Interviewer: The target is a bacterial DUF1330 domain-containing protein: MINIISDRNPISSLEADMAAYVIGAIQSVNDPTAFSEYQNLALPTLAKYCGTVVIGSTKIEVADGNWSPTGMVVVEFETMAKAKEWYNSPDYNPLVLRRTASADSGVIFVDGD

The starting nanobody, numbered sequentially, is: EVQLLESGGGEVQPGGSLRLSCAASGFTISDAVMSWYRQAPGKQREWVSVIDPSGETDYAESVKGRFTISRDNAKNTLYLQMSSLRAEDTAVYYCARIQIENEPFARQSWGQGTLVTVKP

Folding the sequences together gives this model.
């Protein structure tokens, strides 16, 4: 009988306290100058919230699906709460319009459990 | 190879002062967003201060008015002048390169840290 890990022994009692990720996907850049200005304003705001860029690339190959991102940024935060605090902060949140006006893009939060 | 080396930590009495240094190699410090962080035992890493390539600075509310971030571009070195130190400032202090201007995908780099202990 091998039913070893399905049990909720110590793991089921743990609170989720793992890293969180913010993933930005850029489908296209409508205004390259304005988008570059957004990046220069936005990336320094990560410092205050201990955000770490762990992936940033335009070298993307789509394996399947009806999507075609041309850029991808993954930012790691210590917690989901910290990631959301950054996103909603007076430092970053006003920059969302600059991003969306200059690029077809989206941002999601991913719990790293 | 990018390297960041912190120094200047030590023991100090409450109300005292220390200056931390972070010698950078492998990149030009004036092109980068540079930051100080700290971590006390058993606590999450806390942001302390940032300086961007234009020289604009910002500080965590808990250190504002007591700490000053600066850099010496000729020595490629980042500084944190700490004054009016309190017991709650006890932590390992890290410098970090968060971003390089015009290289938005450059990897972040961290030093190994320097311990600051403010005696109770």
């Amino acid at each position: 009988m091998i039913n070893i890990i399905s049990d909720r022994n110590p793991i089921s009692s743990l609170e989720a306290d793992m890293a969180a990720y913010v993933i930005g996907a850029i489908q296209s850049v409508n205004d390259p100058t304005a988008f570059s200005e957004y990046q220069n304003l936005a990336l320094p705001t990560l410092a205050k919230y201990c955000g770490t860029v762990v992936i940033g690339s335009t070298k993307i190959e789509v394996a399947d699906g009806n999507w075609s991102p041309t850029g991808m940024v993954v930012v790691e935060f210590e917690t989901m709460a910290k990631a959301k605090e950054w996103y909603n902060s007076p430092d970053y949140n006003p920059l969302v319009l600059r991003r969306t006006a200059s690029a077809d893009s989206g941002v999601i939060f991913v719990d790293g459990d | 190879e990018v390297q960041l080396l912190e120094s200047g930590g030590g023991e100090v009495q409450p109300g005292g002062s220390l200056r931390l240094s972070c010698a950078a190699s492998g990149f030009t410090i004036s092109d980068a967003v540079m930051s100080w962080y700290r971590q006390a035992p058993g606590k999450q890493r806390e942001w302390v201060s940032v300086i961007d390539p234009s020289g604009e600075t910002d500080y965590a509310e808990s250190v504002k008015g007591r700490f000053t971030i600066s850099r010496d571009n000729a020595k490629n070195t980042l500084y944190l002048q700490m004054s009016s130190l309190r017991a709650e400032d006890t932590a390992v202090y890290y410098c970090a390169r968060i971003q390089i201007e015009n290289e938005p995908f450059a990897r972040q780099s961290w030093g190994q840290g320097t311990l600051v202990t403010v005696k109770p």

Designer: All structures and binding outcomes here are computed predictions, not measurements.

Interviewer: How does the nanobody replacement P53I change binding?

Designer: Predicted binding stays about the same. Neither proline nor isoleucine at this CDR2 position holds a lasting target contact, and Pro53 stays.

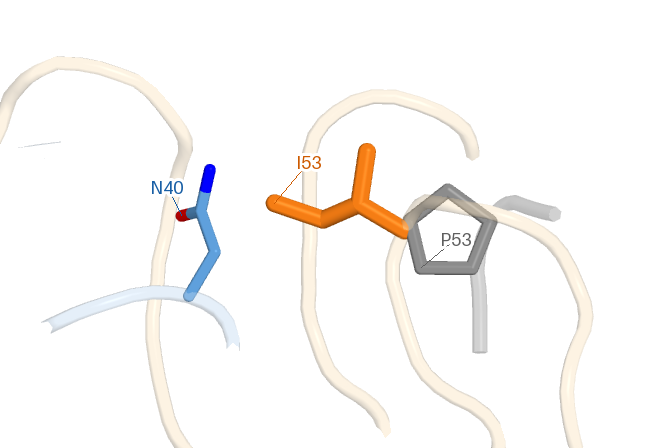
P53I near target Asn40, with the old side chain gray, the new one orange and target residues blue. Each close-up shows one of several predicted models, with close polar atoms joined by dashes; the text follows the consensus of the predictions, so the two can differ.

Interviewer: Does the S35D/V50T mutant bind less or more avidly than the start?

Designer: Far less avidly, by prediction. Binder Ser35 in CDR1 grazes target Ala47, and binder Val50 in CDR2 rests against it. The mutant cannot be placed reliably. Polar groups may suit that alanine poorly, but neither replacement can be blamed alone.

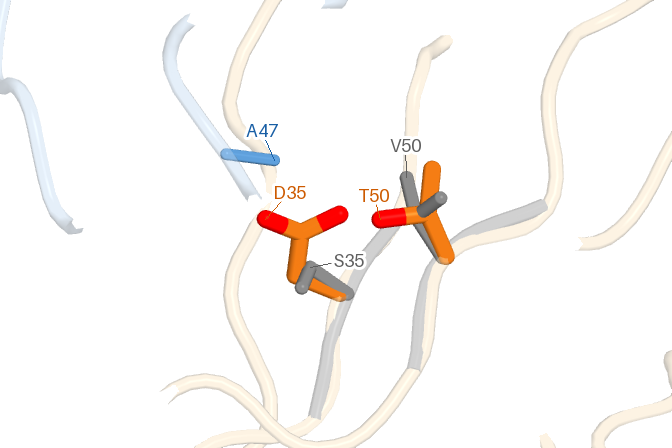
S35D/V50T laid onto the earlier pose, beside target Ala47.

Interviewer: Does D58E/Q108L improve binding?

Designer: No, predicted binding declines sharply. Binder Asp58 in CDR2 forms a salt bridge with target Lys48, while Gln108 in CDR3 lies against target Thr52. With both replaced, no dependable arrangement emerges, even though glutamate keeps the charge.

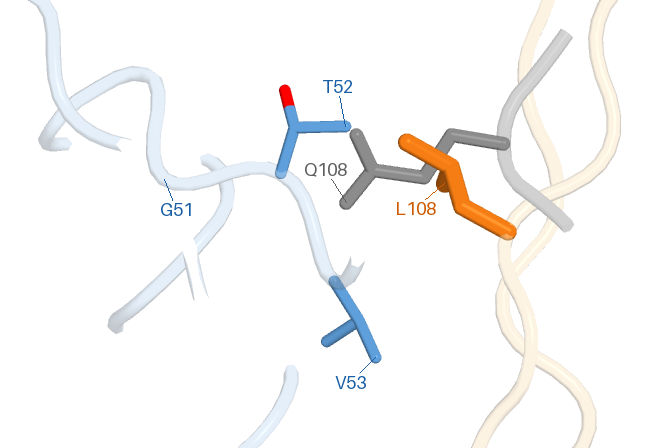
Q108L beside target Gly51, Thr52 and Val53.

Interviewer: Would you expect F105L to destabilise the complex?

Designer: Yes, it is predicted to be less stable. Phe105 in CDR3 covers target Gly56, Ser57, Thr58 and Val73. The smaller leucine may not fill that space, though its placement is uncertain.

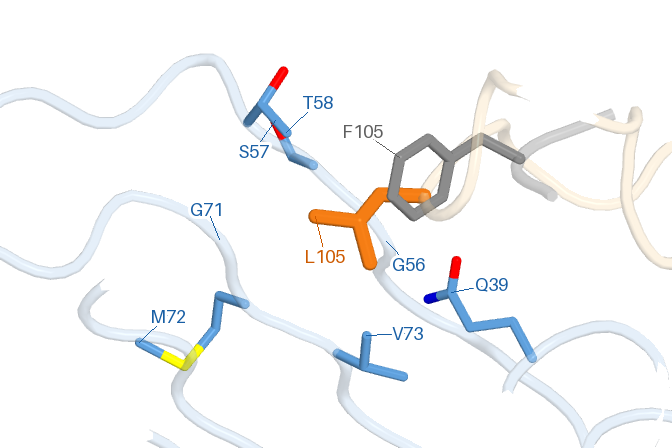
F105L among target residues including Gly56, Ser57, Thr58 and Val73.

Interviewer: Is D58L/I98L a gain, a loss or neutral for binding?

Designer: A large predicted loss, with no trustworthy pose. Binder Leu58 cannot form the salt bridge to target Lys48, whereas Ile98 in CDR3 only skims target Leu43. I suspect the missing charge, but this pair cannot establish that.

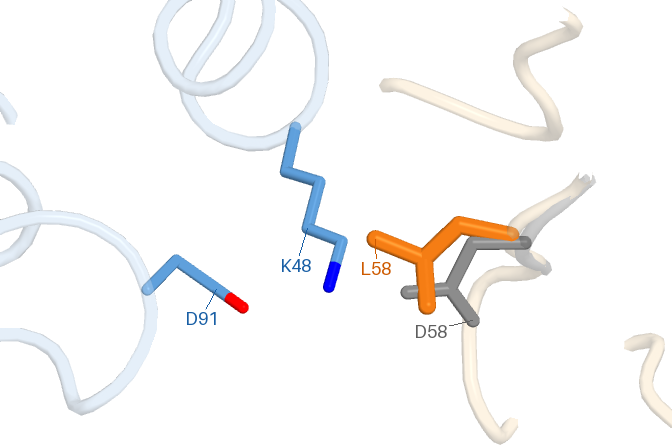
D58L laid onto the earlier pose, near target Lys48 and Asp91.

Interviewer: Briefly, what does E103G do to binding?

Designer: It boosts predicted binding, giving the best design so far. Neither residue at this CDR3 position steadily touches the target, but the pose shifts. Binder Val33 and Ile98 now meet target Leu43, and binder Val50 meets target Pro44. Meanwhile, binder Gln99 and Pro104 leave target Leu43 and Gln39, respectively. Glycine's flexibility may let the loop settle more comfortably.

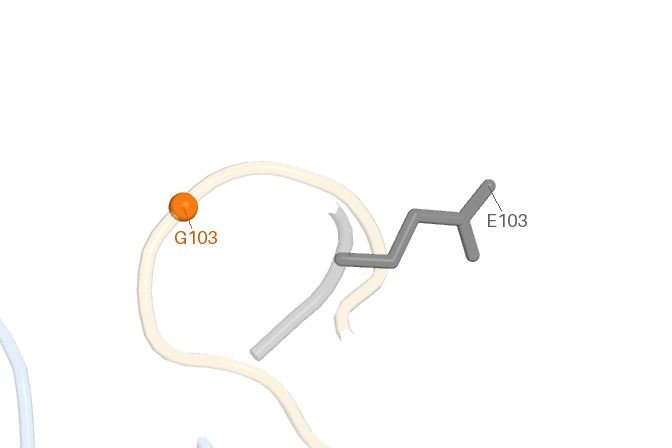
E103G, with the old binder laid onto the new pose.

Interviewer: With Gly103 carried forward, does D58S bind less or more avidly?

Designer: Far less avidly in the model, with no settled pose. Serine removes a possible repulsion from target Asp91, but also the salt bridge to target Lys48. The bridge appears to matter more.

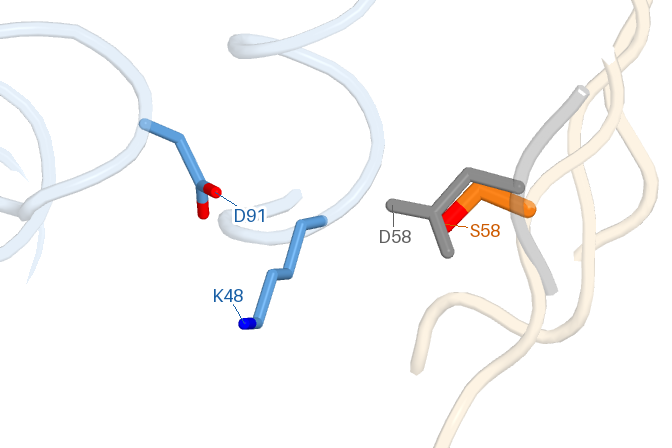
D58S near target Lys48 and Asp91.

Interviewer: Does D58Y/I98L improve on the best design so far?

Designer: No, computed binding falls steeply, and the pose is unresolved. Tyrosine offers target Lys48 no opposite charge, and leucine reshapes a side chain that leans on target Leu43. Leucine's own effect remains unknown.

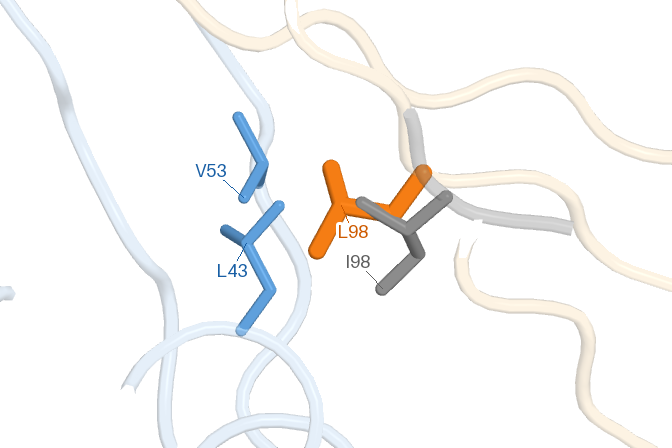
I98L beside target Leu43 and Val53.

Interviewer: Should Q108T destabilise the complex?

Designer: No, the complex is predicted to be more stable, so Thr108 is kept. Like glutamine, it contacts target Thr52 and hydrogen-bonds to the backbone of target Val53, but it adds a backbone-to-backbone bond with that valine. Short, beta-branched threonine favours an extended chain, which may help this pairing. As the pose shifts, binder Val50, Gln99 and Glu101 gain contact with target Ala47, Leu43 and Asn40, respectively, while binder Ile98 and Ile100 release target Leu43 and Gln39.

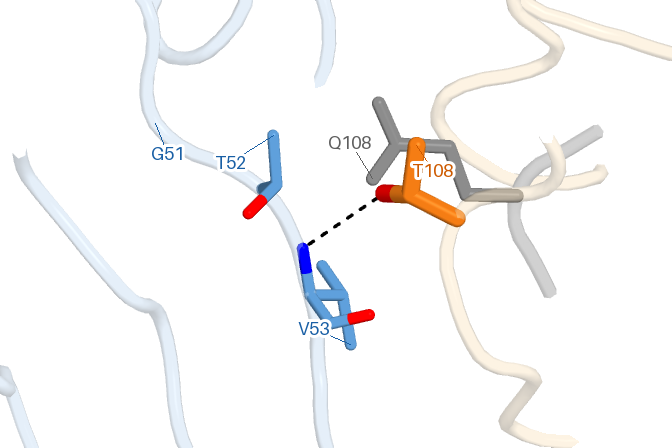
Q108T alongside target Gly51, Thr52 and Val53.

Interviewer: How would you label D58W: gain, loss or neutral?

Designer: A large loss in predicted binding. The pose moves, and tryptophan sits against target Pro44. That hydrophobic contact seems a poor exchange for the salt bridge to target Lys48.

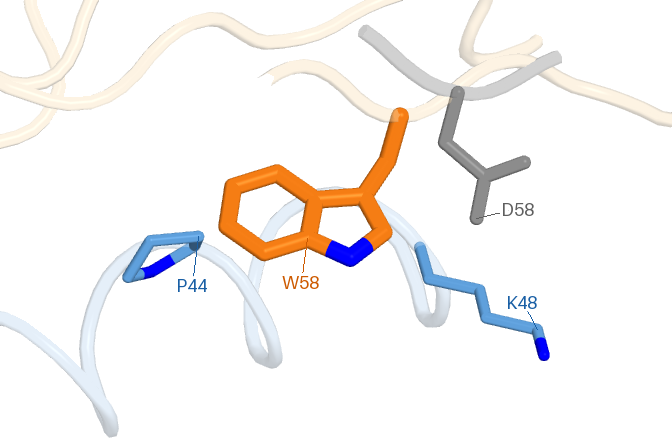
D58W with target Pro44 and Lys48.

Interviewer: How does R107W affect binding?

Designer: It badly erodes predicted binding. Arg107 in CDR3 lies along target Val54 and hydrogen-bonds to its backbone, whereas tryptophan merely brushes target Val53 through Gly56. Other contacts rearrange, with binder Ile98 and Ile100 taking over from Gln99 at target Leu43, but apparently do not compensate.

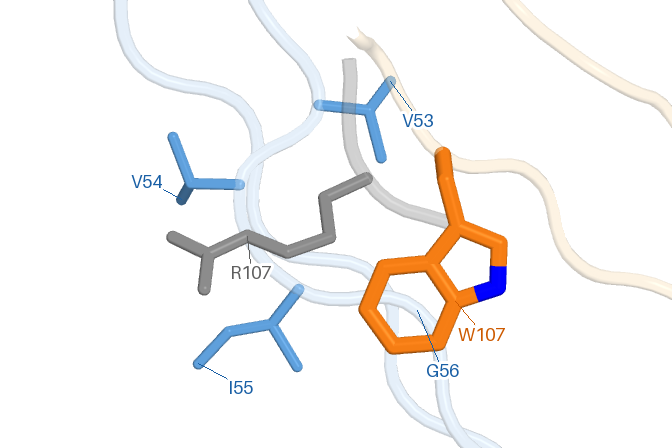
R107W beside target Val53, Val54, Ile55 and Gly56.

Interviewer: Does the N102L mutant bind less or more avidly?

Designer: Less avidly, as modelled. Asn102 in CDR3 hydrogen-bonds to target Ser36 and Asn40. Leucine's side chain cannot do that, and in a shifted pose it reaches target Thr58 and Val73 instead. Binder Ala106 gains a backbone bond to target Gly56, but the original polar contacts may be worth more.

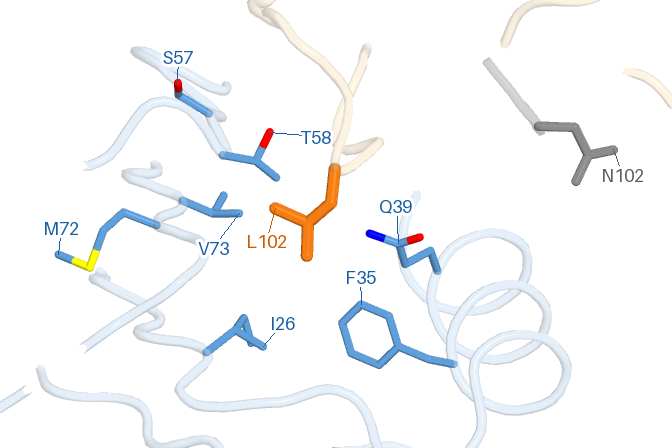
N102L near target Gln39, Thr58 and Val73, with the old binder laid onto the new pose.

Interviewer: Is binding improved with I98V?

Designer: No, it is predicted to decline. Binder Ile98 presses against target Ala47 in this design, while valine, one carbon smaller, scarcely reaches target Ala47 or Leu43. This helix face seems to need hydrophobic bulk.

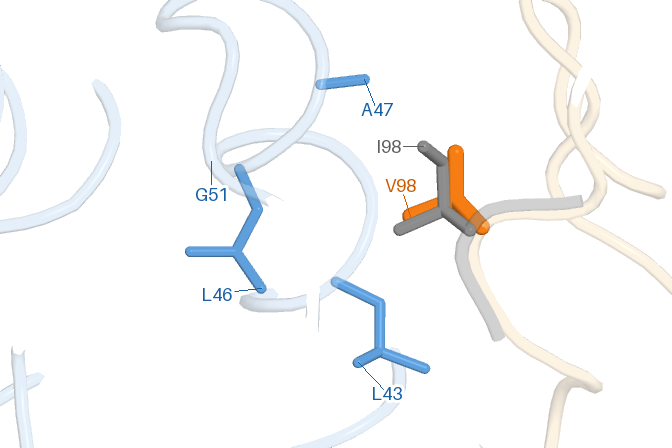
I98V facing target Leu43, Leu46 and Ala47.

Interviewer: Would R107K/T108V destabilise the complex?

Designer: Yes, severely by prediction, leaving no credible pose. Binder Arg107 and Thr108 hydrogen-bond to the target backbone at Val54 and Val53. Lysine keeps the charge and valine the shape, so the lost guanidinium, the lost hydroxyl or both may be responsible.

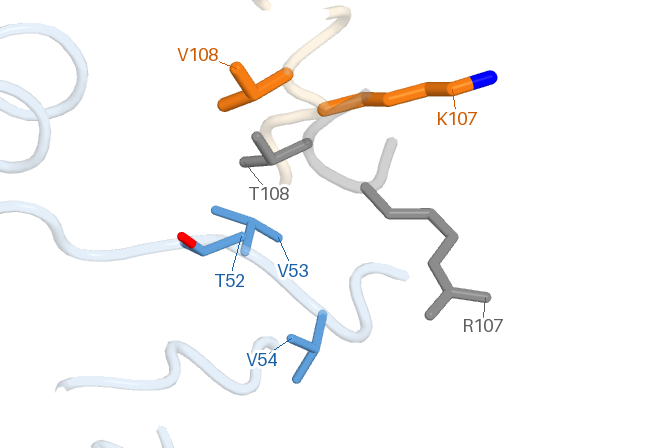
R107K/T108V along target Thr52, Val53 and Val54.

Interviewer: Is D58Y alone a gain, a loss or neutral?

Designer: A large computed loss in binding, with no reliable placement. Tyrosine is thus damaging even without I98L, probably because target Lys48 loses its charged partner.

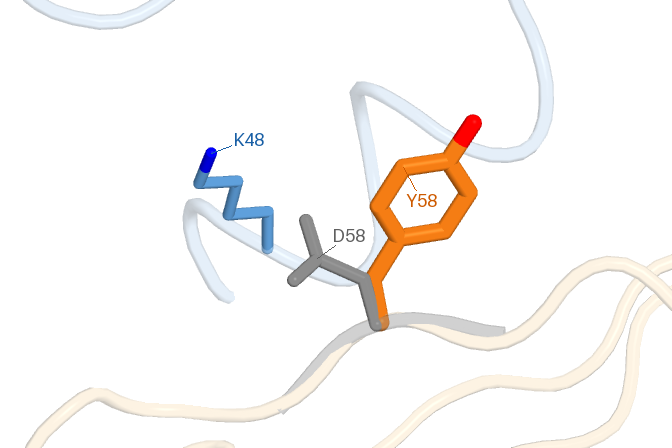
D58Y laid onto the earlier pose, beside target Lys48.

Interviewer: What does T108E do to binding?

Designer: It greatly weakens predicted binding. Binder Thr108 fits closely against target Thr52 and Val53, and the mutant has no convincing pose. Since similarly sized glutamine is accommodated earlier, the trouble may be a negative charge beside the target backbone.

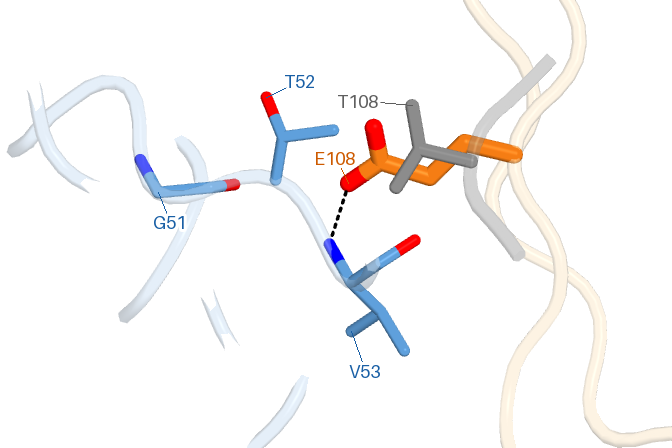
T108E next to target Gly51, Thr52 and Val53.

Interviewer: Does Q99G bind less or more avidly than the best design so far?

Designer: Far more avidly, by prediction, and Gly99 is carried forward. This CDR3 position gives up most of its contact with target Leu43. However, binder Ile98 now engages target Leu43 and Leu46, and binder Asn102 gains a backbone hydrogen bond to target Asn40. Removing the side chain may let its neighbours fit the helix better.

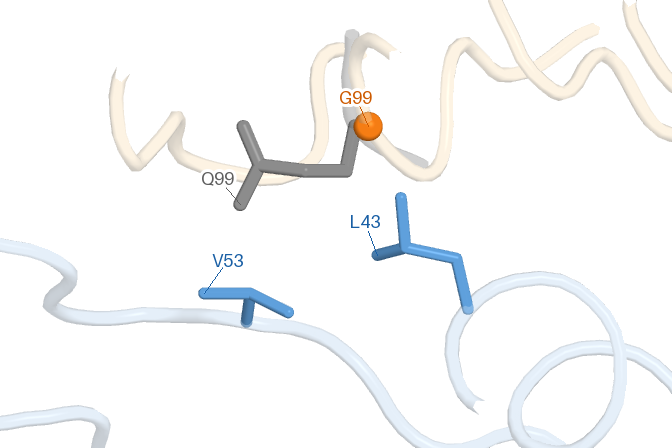
Q99G near target Leu43 and Val53.

Interviewer: Does I98F/P104V improve binding over that design?

Designer: Yes, predicted binding improves, and both replacements stay. Binder Phe98 keeps the contacts with target Leu43 and Leu46 and adds Ala47. Binder Pro104 has no lasting contact, whereas Val104 nestles against target Gly56, Ser57, Thr58 and Val73. In the shifted pose, binder Ile100 meets target Gln39 and Leu43, and binder Gly103 makes a backbone hydrogen bond to that glutamine. Binder Trp47 and Val50 leave target Ala47, and binder Glu101 leaves target Asn40. Better hydrophobic coverage is a plausible explanation, but neither replacement earns the credit alone.

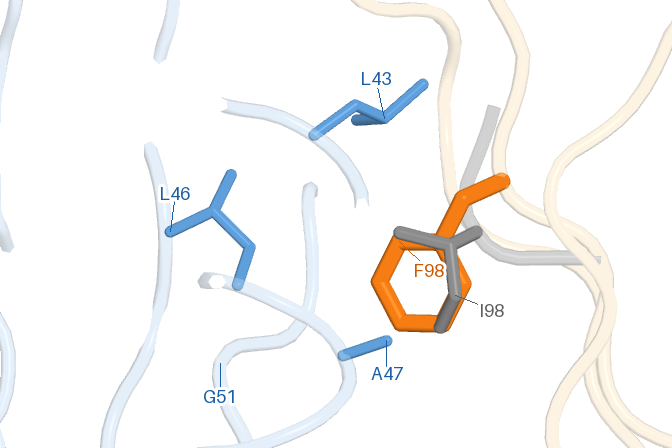
I98F facing target Leu43, Leu46 and Ala47.

Interviewer: Which design ranks best overall?

Designer: The one carrying I98F/Q99G/E103G/P104V/Q108T. It is predicted to bind far better than the start, with a confidently modelled interface.

Its sequence is: EVQLLESGGGEVQPGGSLRLSCAASGFTISDAVMSWYRQAPGKQREWVSVIDPSGETDYAESVKGRFTISRDNAKNTLYLQMSSLRAEDTAVYYCARFGIENGVFARTSWGQGTLVTVKP

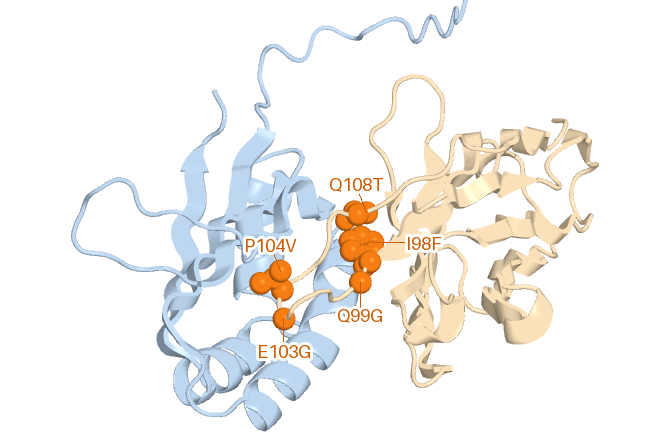
The final complex, with the target pale blue, the binder pale orange and side chains that differ from the start as orange spheres.

Interviewer: What does this target want from a binder?

Designer: The predictions favour aspartate at binder position 58, opposite target Lys48. Serine, tryptophan and tyrosine each fare far worse there, while glutamate and leucine appear only in pairs. Along the target strand from Thr52 to Val54, they favour hydrogen bonding by binder Arg107 and Thr108. The framework's Tyr37 and Arg45 add bonds to the target backbone at Ala47 and Cys50.

They also favour hydrophobic cover from CDR3. Binder Phe98, Ile100 and Phe105 surround target Leu43, and binder Val104 occupies the patch around target Gly56 and Val73. Glycine is preferred at binder positions 99 and 103, perhaps because it lets those side chains settle.

The predictions argue against removing the charge at binder position 58, shrinking 98 or 105, or making 35 and 50 more polar together. They likewise discourage leucine at 102, tryptophan at 107 and glutamate at 108, each of which replaces a residue that hydrogen-bonds to the target.